Researcher: The target is a DUF302 domain-containing protein from Bacillaceae.

Target sequence: MYHYVVTSEKSAAELKDALYEVVPTIQFGILGELDLMAIMQKKGVDYNQASYAFEVCNPKRAKALIDQNPLAHMFLPCKVMIYEVDGTTHIGMPRPSTQAKMLEDDMLIELAKEVEDILIGAIDQIK

Starting minibinder: SDENLRQFMKTFLKMAAFYTFLLGDDERVAELFRGALDALRRLPPARRRRFARATRRAAEGESDDVQRAARLALRRLSS

Predicted structure:
């Protein structure tokens, strides 16, 4: 399965606040936030539902992935998405283990799965 | 497998194309993905050829931004 996505009764704004609270507790940081609705509107694209992309990183784990396989640069940092579709809030992430499997690097898969499981745990905690 | 590499490259190219849309500048996109582009350039020649083939196939029929991202990757794979 290429991604992990769950729904929530919280608003996108509530999940965003919760994400900023939980991510440091798992030794990750949020490197960046993109407000995709605002970006699309600024570019003239008609889109009126909340949509956020977050770049999240644990620097020691990122280094371990890159040391194992430099092609990890092509899928790091990990992404977490929060978006609303017809009043339903979704939160999810692409699975870095899927990218590692495409590279067919067993040790990279294991390291990527560890990161993935930590982030899924955080998502499940706040949803 | 060659299909796995095609999917891997398609995912990367779509991400890079999205940032091209956001930033509007190929140089800024190349700076953002410098680590990834350097990793492609340092691949052994046989792997660079496999990745180049995967990249061309991943970009077939895709948007102009994906095609542009493919050209960035191919420049690193062909040197």
């Amino acid at each position: 399965m290429y991604h992990y996505v769950v729904t929530s009764e919280k608003s996108a704004a509530e999940l965003k606040d919760a994400l900023y609270e939980v991510v440091p507790t798992i030794q990750f940081g949020i490197l960046g936030e993109l407000d995709l609705m605002a970006i699309m509107q600024k570019k003239g694209v008609d889109y009126n539902q909340a949509s956020y992309a977050f770049e999240v990183c644990n620097p020691k784990r990122a280094k371990a992935l890159i040391d194992q396989n430099p092609l990890a640069h092509m899928f790091l940092p990990c992404k977490v998405m929060i978006y609303e579709v017809d009043g339903t809030t979704h939160i999810g992430m692409p699975r870095p283990s899927t990218q590692a499997k495409m590279l067919e690097d067993d040790m990279l898969i294991e390291l990527a799965k560890e990161v993935e499981d930590i982030l899924i745990g955080a998502i499940d905690q706040i949803k | 497998s060659d299909e796995n590499l095609r999917q891997f490259m398609k995912t990367f190219l779509k991400m890079a194309a999205f940032y091209t849309f956001l930033l509007g500048d190929d140089e800024r996109v190349a700076e953002l993905f410098r680590g990834a582009l350097d990793a492609l350039r340092r691949l052994p020649p046989a792997r660079r050829r496999r990745f180049a083939r995967a990249t061309r196939r991943a970009a077939e029929g895709e948007s102009d931004d994906v095609q542009r991202a493919a050209r960035l990757a191919l420049r690193r794979l062909s040197s």

Modeller: All structures and outcomes here are computed from models of the binding interface, not measured.

Researcher: What happens with the binder mutations Phe8 to Tyr, Met9 to Trp and Phe12 to Gln?

Modeller: Predicted affinity falls sharply. All three original side chains, on helix 1, touch target Met74, and Phe8 also reaches target Gln99, Met102 and Leu103. The mutant has no reliable placement. Added polarity and bulk may suit this greasy patch poorly.

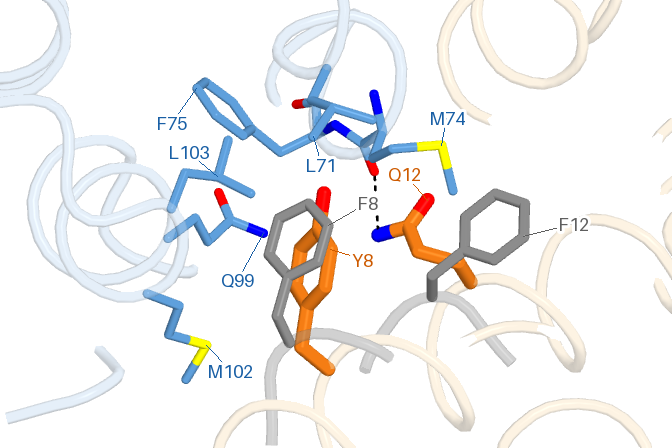
Phe8 to Tyr and Phe12 to Gln near target Met74 and Met102, with old side chains gray, new ones orange and target residues blue. Throughout, dashed lines are the polar contacts of just the one model drawn; only those that persist from model to model count as bonds in the text.

Researcher: And Ser1 to His, Met9 to Tyr and Gly35 to Leu?

Modeller: This ranks far worse than the start. Ser1 has a backbone hydrogen bond with target Glu104, and Gly35, on helix 2, grazes target His73. Larger residues might crowd the target's His73 and Met74, but the mutant's position is too uncertain to tell.

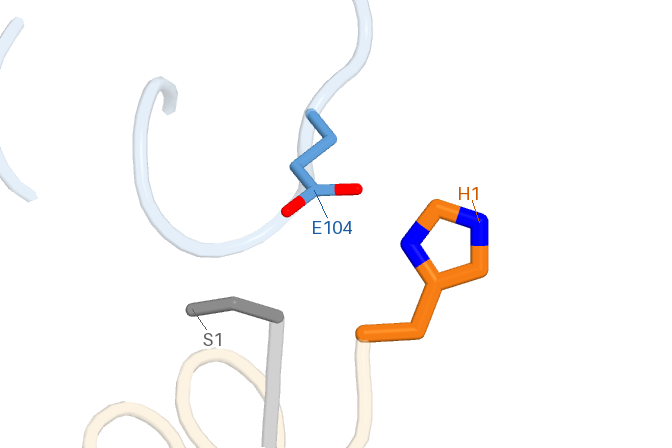
Ser1 to His beside target Glu104.

Researcher: What about Phe8 to Met, Met9 to Tyr and Gly35 to His?

Modeller: Predicted affinity is much lower, with no dependable binding mode. Methionine keeps position 8 hydrophobic but gives up the ring lying against target Met74 and Met102. The larger residues at binder positions 9 and 35 could equally be responsible.

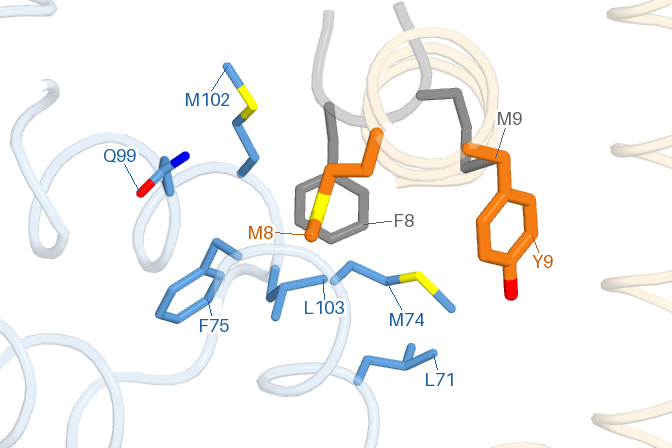
Phe8 to Met and Met9 to Tyr near target Met74, Met102 and Leu103.

Researcher: Thr11 to Met with Ala36 to Pro?

Modeller: The pair is predicted to be very harmful. Thr11 meets target Gln99, while Ala36 sits against target His73 and Met74. The new contacts are uncertain, though proline, lacking a backbone amide hydrogen, may distort helix 2.

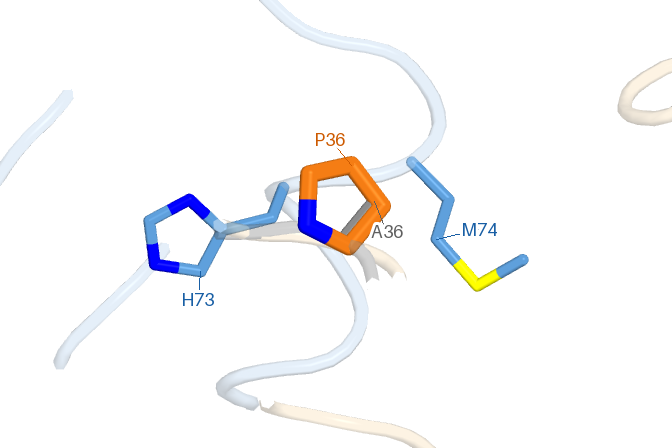
Ala36 to Pro beside target His73 and Met74.

Researcher: How do Asn4 to Lys, Leu5 to Phe and Phe21 to Met fare?

Modeller: They rank far worse. Originally, Asn4 hydrogen-bonds to target Glu104 and touches target Met102, which Leu5 just brushes. Phe21 lies against target Lys43 and shares a backbone hydrogen bond with it. Both ends of helix 1 change, and without a credible pose I cannot separate the effects.

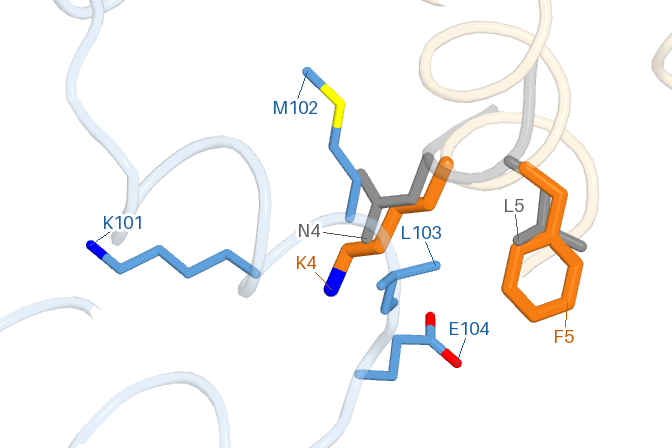
Asn4 to Lys and Leu5 to Phe near target Met102 and Glu104.

Researcher: Leu22 to Phe and Ala36 to Tyr?

Modeller: Predicted affinity falls steeply, and the fit becomes uncertain. Leu22 rests on target Ile39, and Ala36 on target His73 and Met74. Either spot may lack room for an aromatic ring.

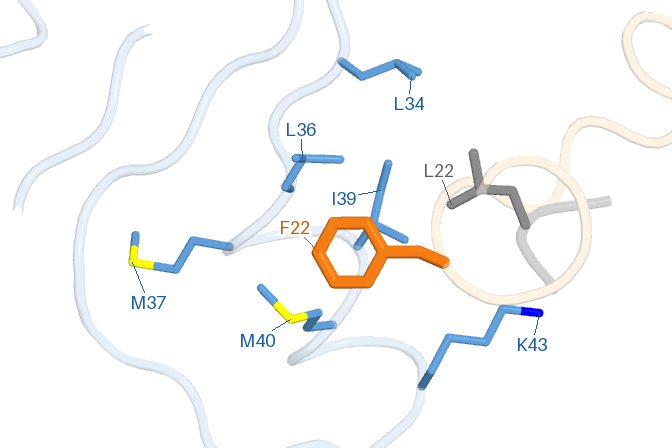
Leu22 to Phe, overlaid on the earlier pose, near target Leu34, Leu36 and Ile39.

Researcher: Suppose Leu22 to Phe comes with Ser1 to Tyr and Met9 to Leu?

Modeller: That is predicted to be strongly deleterious too. The original residues contact target Ile39, Glu104 and Met74, respectively, and no trustworthy arrangement replaces theirs. Phe22 is a recurring suspect, though it has not appeared alone.

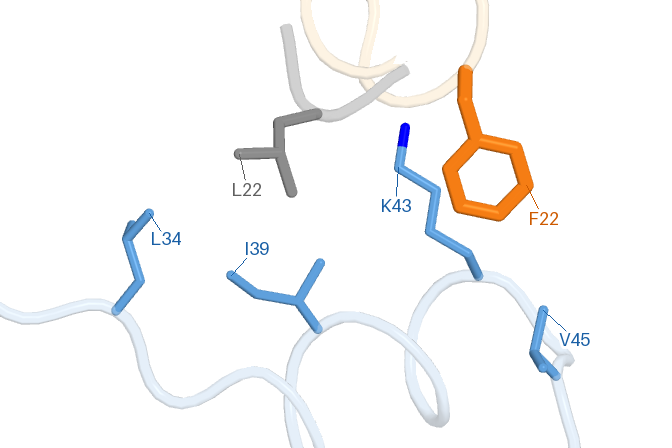
Leu22 to Phe, superimposed on the earlier pose, near target Ile39, Lys43 and Val45.

Researcher: What about Phe18 to Ile, Leu22 to Ala and Asp26 to Ser?

Modeller: Predicted affinity rises greatly, and this becomes the running best, carrying all three mutations forward. Ile18 loses the contact Phe18 had with target Leu36, Ala22 only skims target Leu34 and Ile39, and position 26 has no consistent contact before or after. Elsewhere, binder Met15 now rests against target Lys79, and binder Tyr19 against target Glu55, already its hydrogen-bond partner. Smaller side chains may let helix 1 settle better, though no single mutation can take the credit.

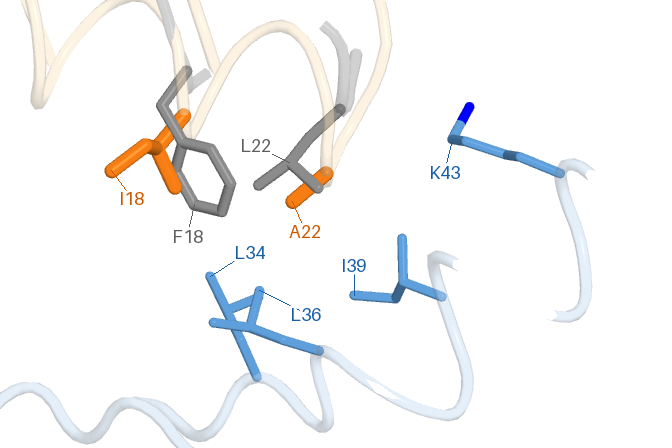
Leu22 to Ala and Phe18 to Ile near target Leu34, Leu36 and Ile39.

Researcher: On that design, Tyr19 to Phe and Phe51 to Asn?

Modeller: The mutant ranks far worse and cannot be placed reliably. Phe19 lacks the hydroxyl that bonds to target Glu55, while Asn51 puts a small polar group where a helix 3 ring covered target Leu71. Either loss could matter.

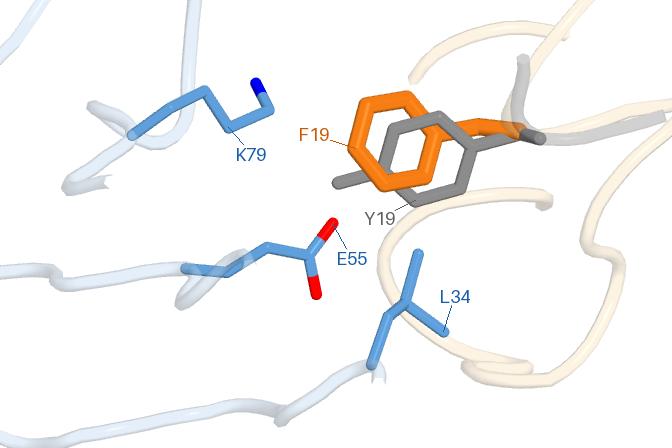
Tyr19 to Phe, overlaid on the earlier pose, near target Leu34, Glu55 and Lys79.

Researcher: Ser1 to Arg and Phe8 to Asn?

Modeller: Predicted affinity is far lower, with the pose unresolved. Ser1 bonds through backbone to target Glu104, and Phe8 nestles among target Met74, Phe75, Gln99, Met102 and Leu103. Asparagine probably fills that largely nonpolar hollow poorly, although Arg1 may contribute.

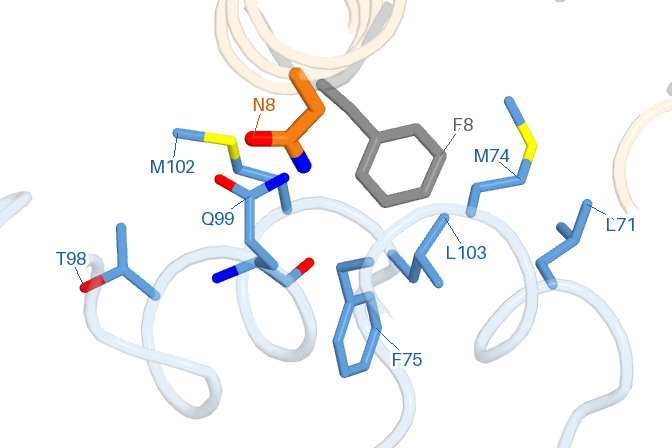
Phe8 to Asn, set onto the earlier pose, among target Met74, Phe75, Met102 and Leu103.

Researcher: Lys14 to Pro, Ala22 to Leu and Phe33 to Lys?

Modeller: Together they are predicted to be highly harmful, leaving no convincing complex. Neither Lys14 nor Phe33 consistently touches the target. Proline could disrupt helix 1, and leucine restores bulk beside target Leu34 and Ile39.

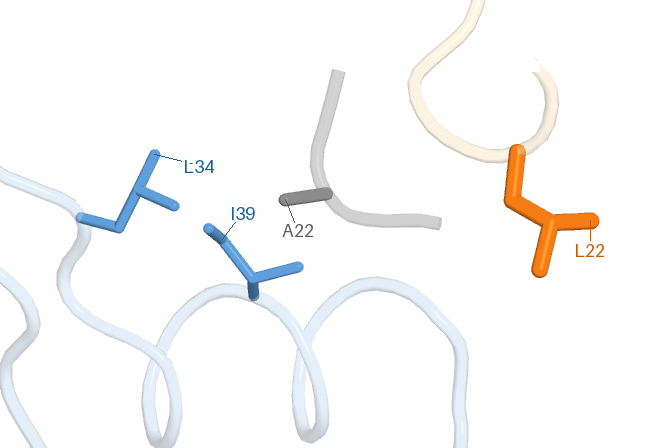
Ala22 to Leu, overlaid on the earlier pose, beside target Leu34 and Ile39.

Researcher: And Met15 to Gln with Phe33 to Lys?

Modeller: Predicted affinity is higher, so both join the running best. Gln15 keeps methionine's contact with target Lys79 and adds a hydrogen bond, which an amide oxygen can accept from lysine. Lys33 brings a positive charge near that same target residue, normally a liability. The new bond may outweigh the repulsion, but neither mutation is isolated.

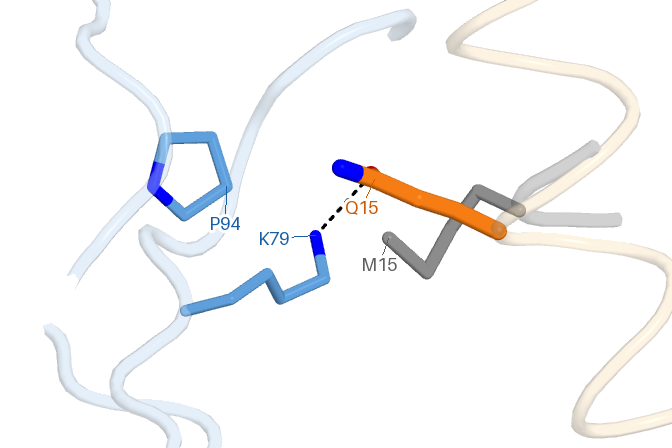
Met15 to Gln near target Lys79 and Pro94.

Researcher: From there, Met9 to Ile and Leu40 to Phe?

Modeller: This ranks far worse, and its contacts cannot be read with confidence. Both original residues lean on target Met74. Since the replacements remain hydrophobic, shape probably matters here as well as greasiness.

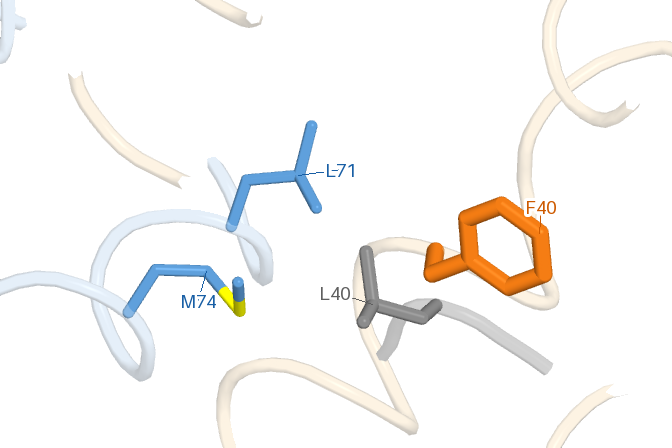
Leu40 to Phe, superimposed on the earlier pose, near target Leu71 and Met74.

Researcher: What do Tyr19 to Ile and Phe21 to Tyr do?

Modeller: Predicted affinity falls a long way. Ile19 loses tyrosine's contact with target Leu34 and its hydrogen bond to target Glu55, and the bond from binder Gln15 to target Lys79 disappears too. Tyr21 preserves the contacts with target Ile39, Met40 and Lys43, making position 19 the likelier source of trouble.

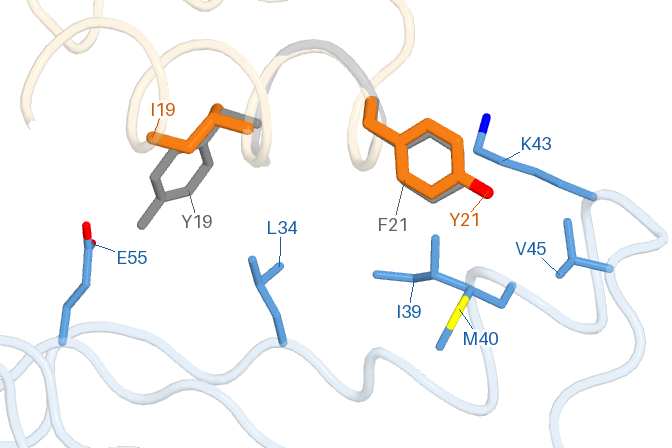
Phe21 to Tyr and Tyr19 to Ile near target Leu34, Ile39, Lys43 and Glu55.

Researcher: Gln7 to Glu, Thr11 to Met and Thr20 to Ile?

Modeller: The set is predicted to be neutral and is not carried forward. Glu7 and Met11 both gain contact with target Met102, while position 20 still has no lasting partner. Met11 touches target Gln99 but loses threonine's hydrogen bond to it, and binder Gln15 lies less snugly against target Lys79. Gains and losses may cancel.

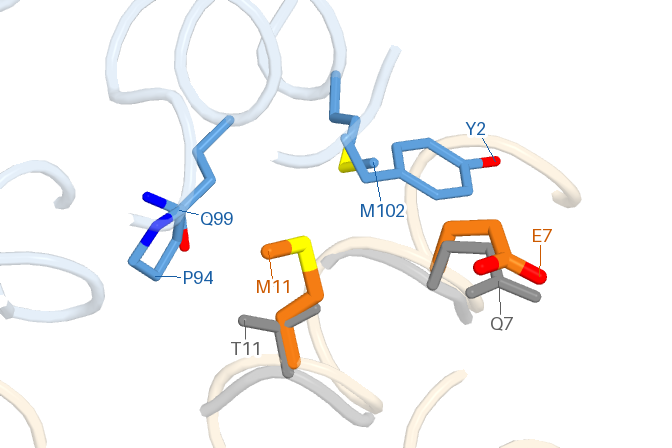
Thr11 to Met and Gln7 to Glu near target Gln99 and Met102.

Researcher: Phe21 to Tyr with Arg47 to Gln?

Modeller: Predicted affinity is lower. Tyr21 retains the contacts with target Ile39, Met40 and Lys43, including the backbone hydrogen bond. Gln47, on helix 3, loses only a glancing touch on target Leu71. These contacts do not explain the decline.

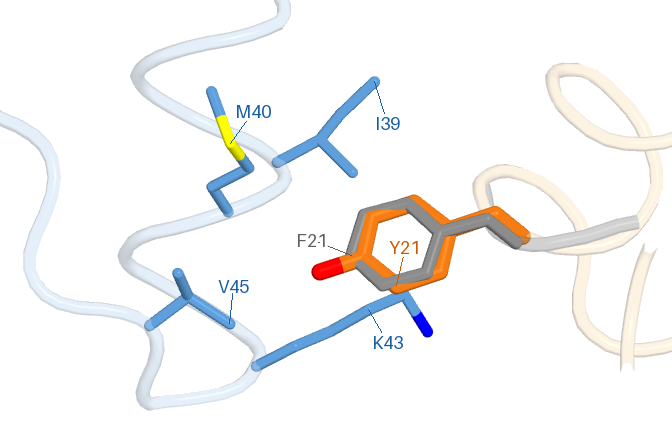
Phe21 to Tyr among target Ile39, Met40, Lys43 and Val45.

Researcher: Asn4 to His and Leu5 to Tyr?

Modeller: The mutant ranks far worse, with no well-defined placement. Two rings replace smaller side chains beside target Met102. They may crowd it or disturb the hydrogen bond Asn4 makes to target Glu104.

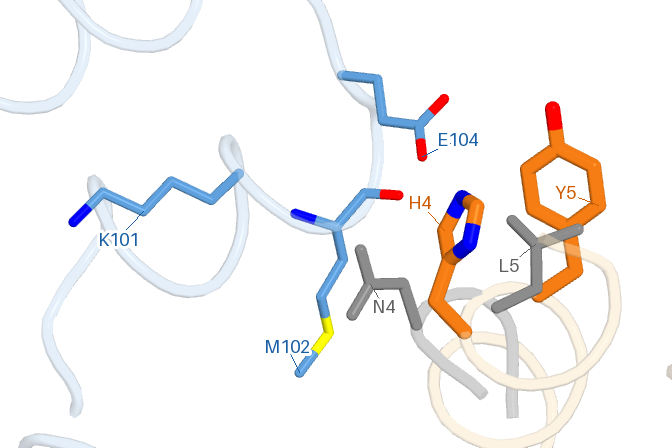
Asn4 to His and Leu5 to Tyr near target Lys101, Met102 and Glu104.

Researcher: Which design is best overall?

Modeller: The one combining Met15 to Gln, Phe18 to Ile, Leu22 to Ala, Asp26 to Ser and Phe33 to Lys. It ranks far better than the start and has a confidently predicted interface.

Final sequence: SDENLRQFMKTFLKQAAIYTFALGDSERVAELKRGALDALRRLPPARRRRFARATRRAAEGESDDVQRAARLALRRLSS

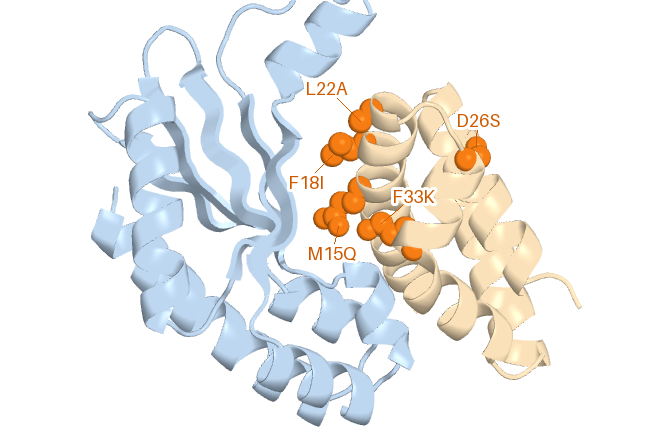
The whole final complex, with the target pale blue, the binder pale orange and side chains that differ from the start as orange spheres.

Researcher: What does this target want from a binder?

Modeller: The predictions favor closely fitted nonpolar side chains over the target's Leu71 and Met74. Binder Phe8, Met9, Phe12, Ala36 and Leu40 surround the methionine, while Ala39, Leu43 and Phe51 cover the leucine. At the target's Ile39, they favor binder Phe21 with a small Ala22 beside it.

They also favor hydrogen-bond partners along the binder's first helix and tip: Ser1 and Asn4 for target Glu104, Gln15 for target Lys79, and Tyr19 for target Glu55. Binder Thr11 bonds to target Gln99 but appears more replaceable.

Because the mutations come in groups, the cautions are inferences. The predictions lean against prolines within the binder's helices, polar replacements for its interface phenylalanines, losing Tyr19, and bulky rings at its positions 4, 5, 9, 22, 36 and 40.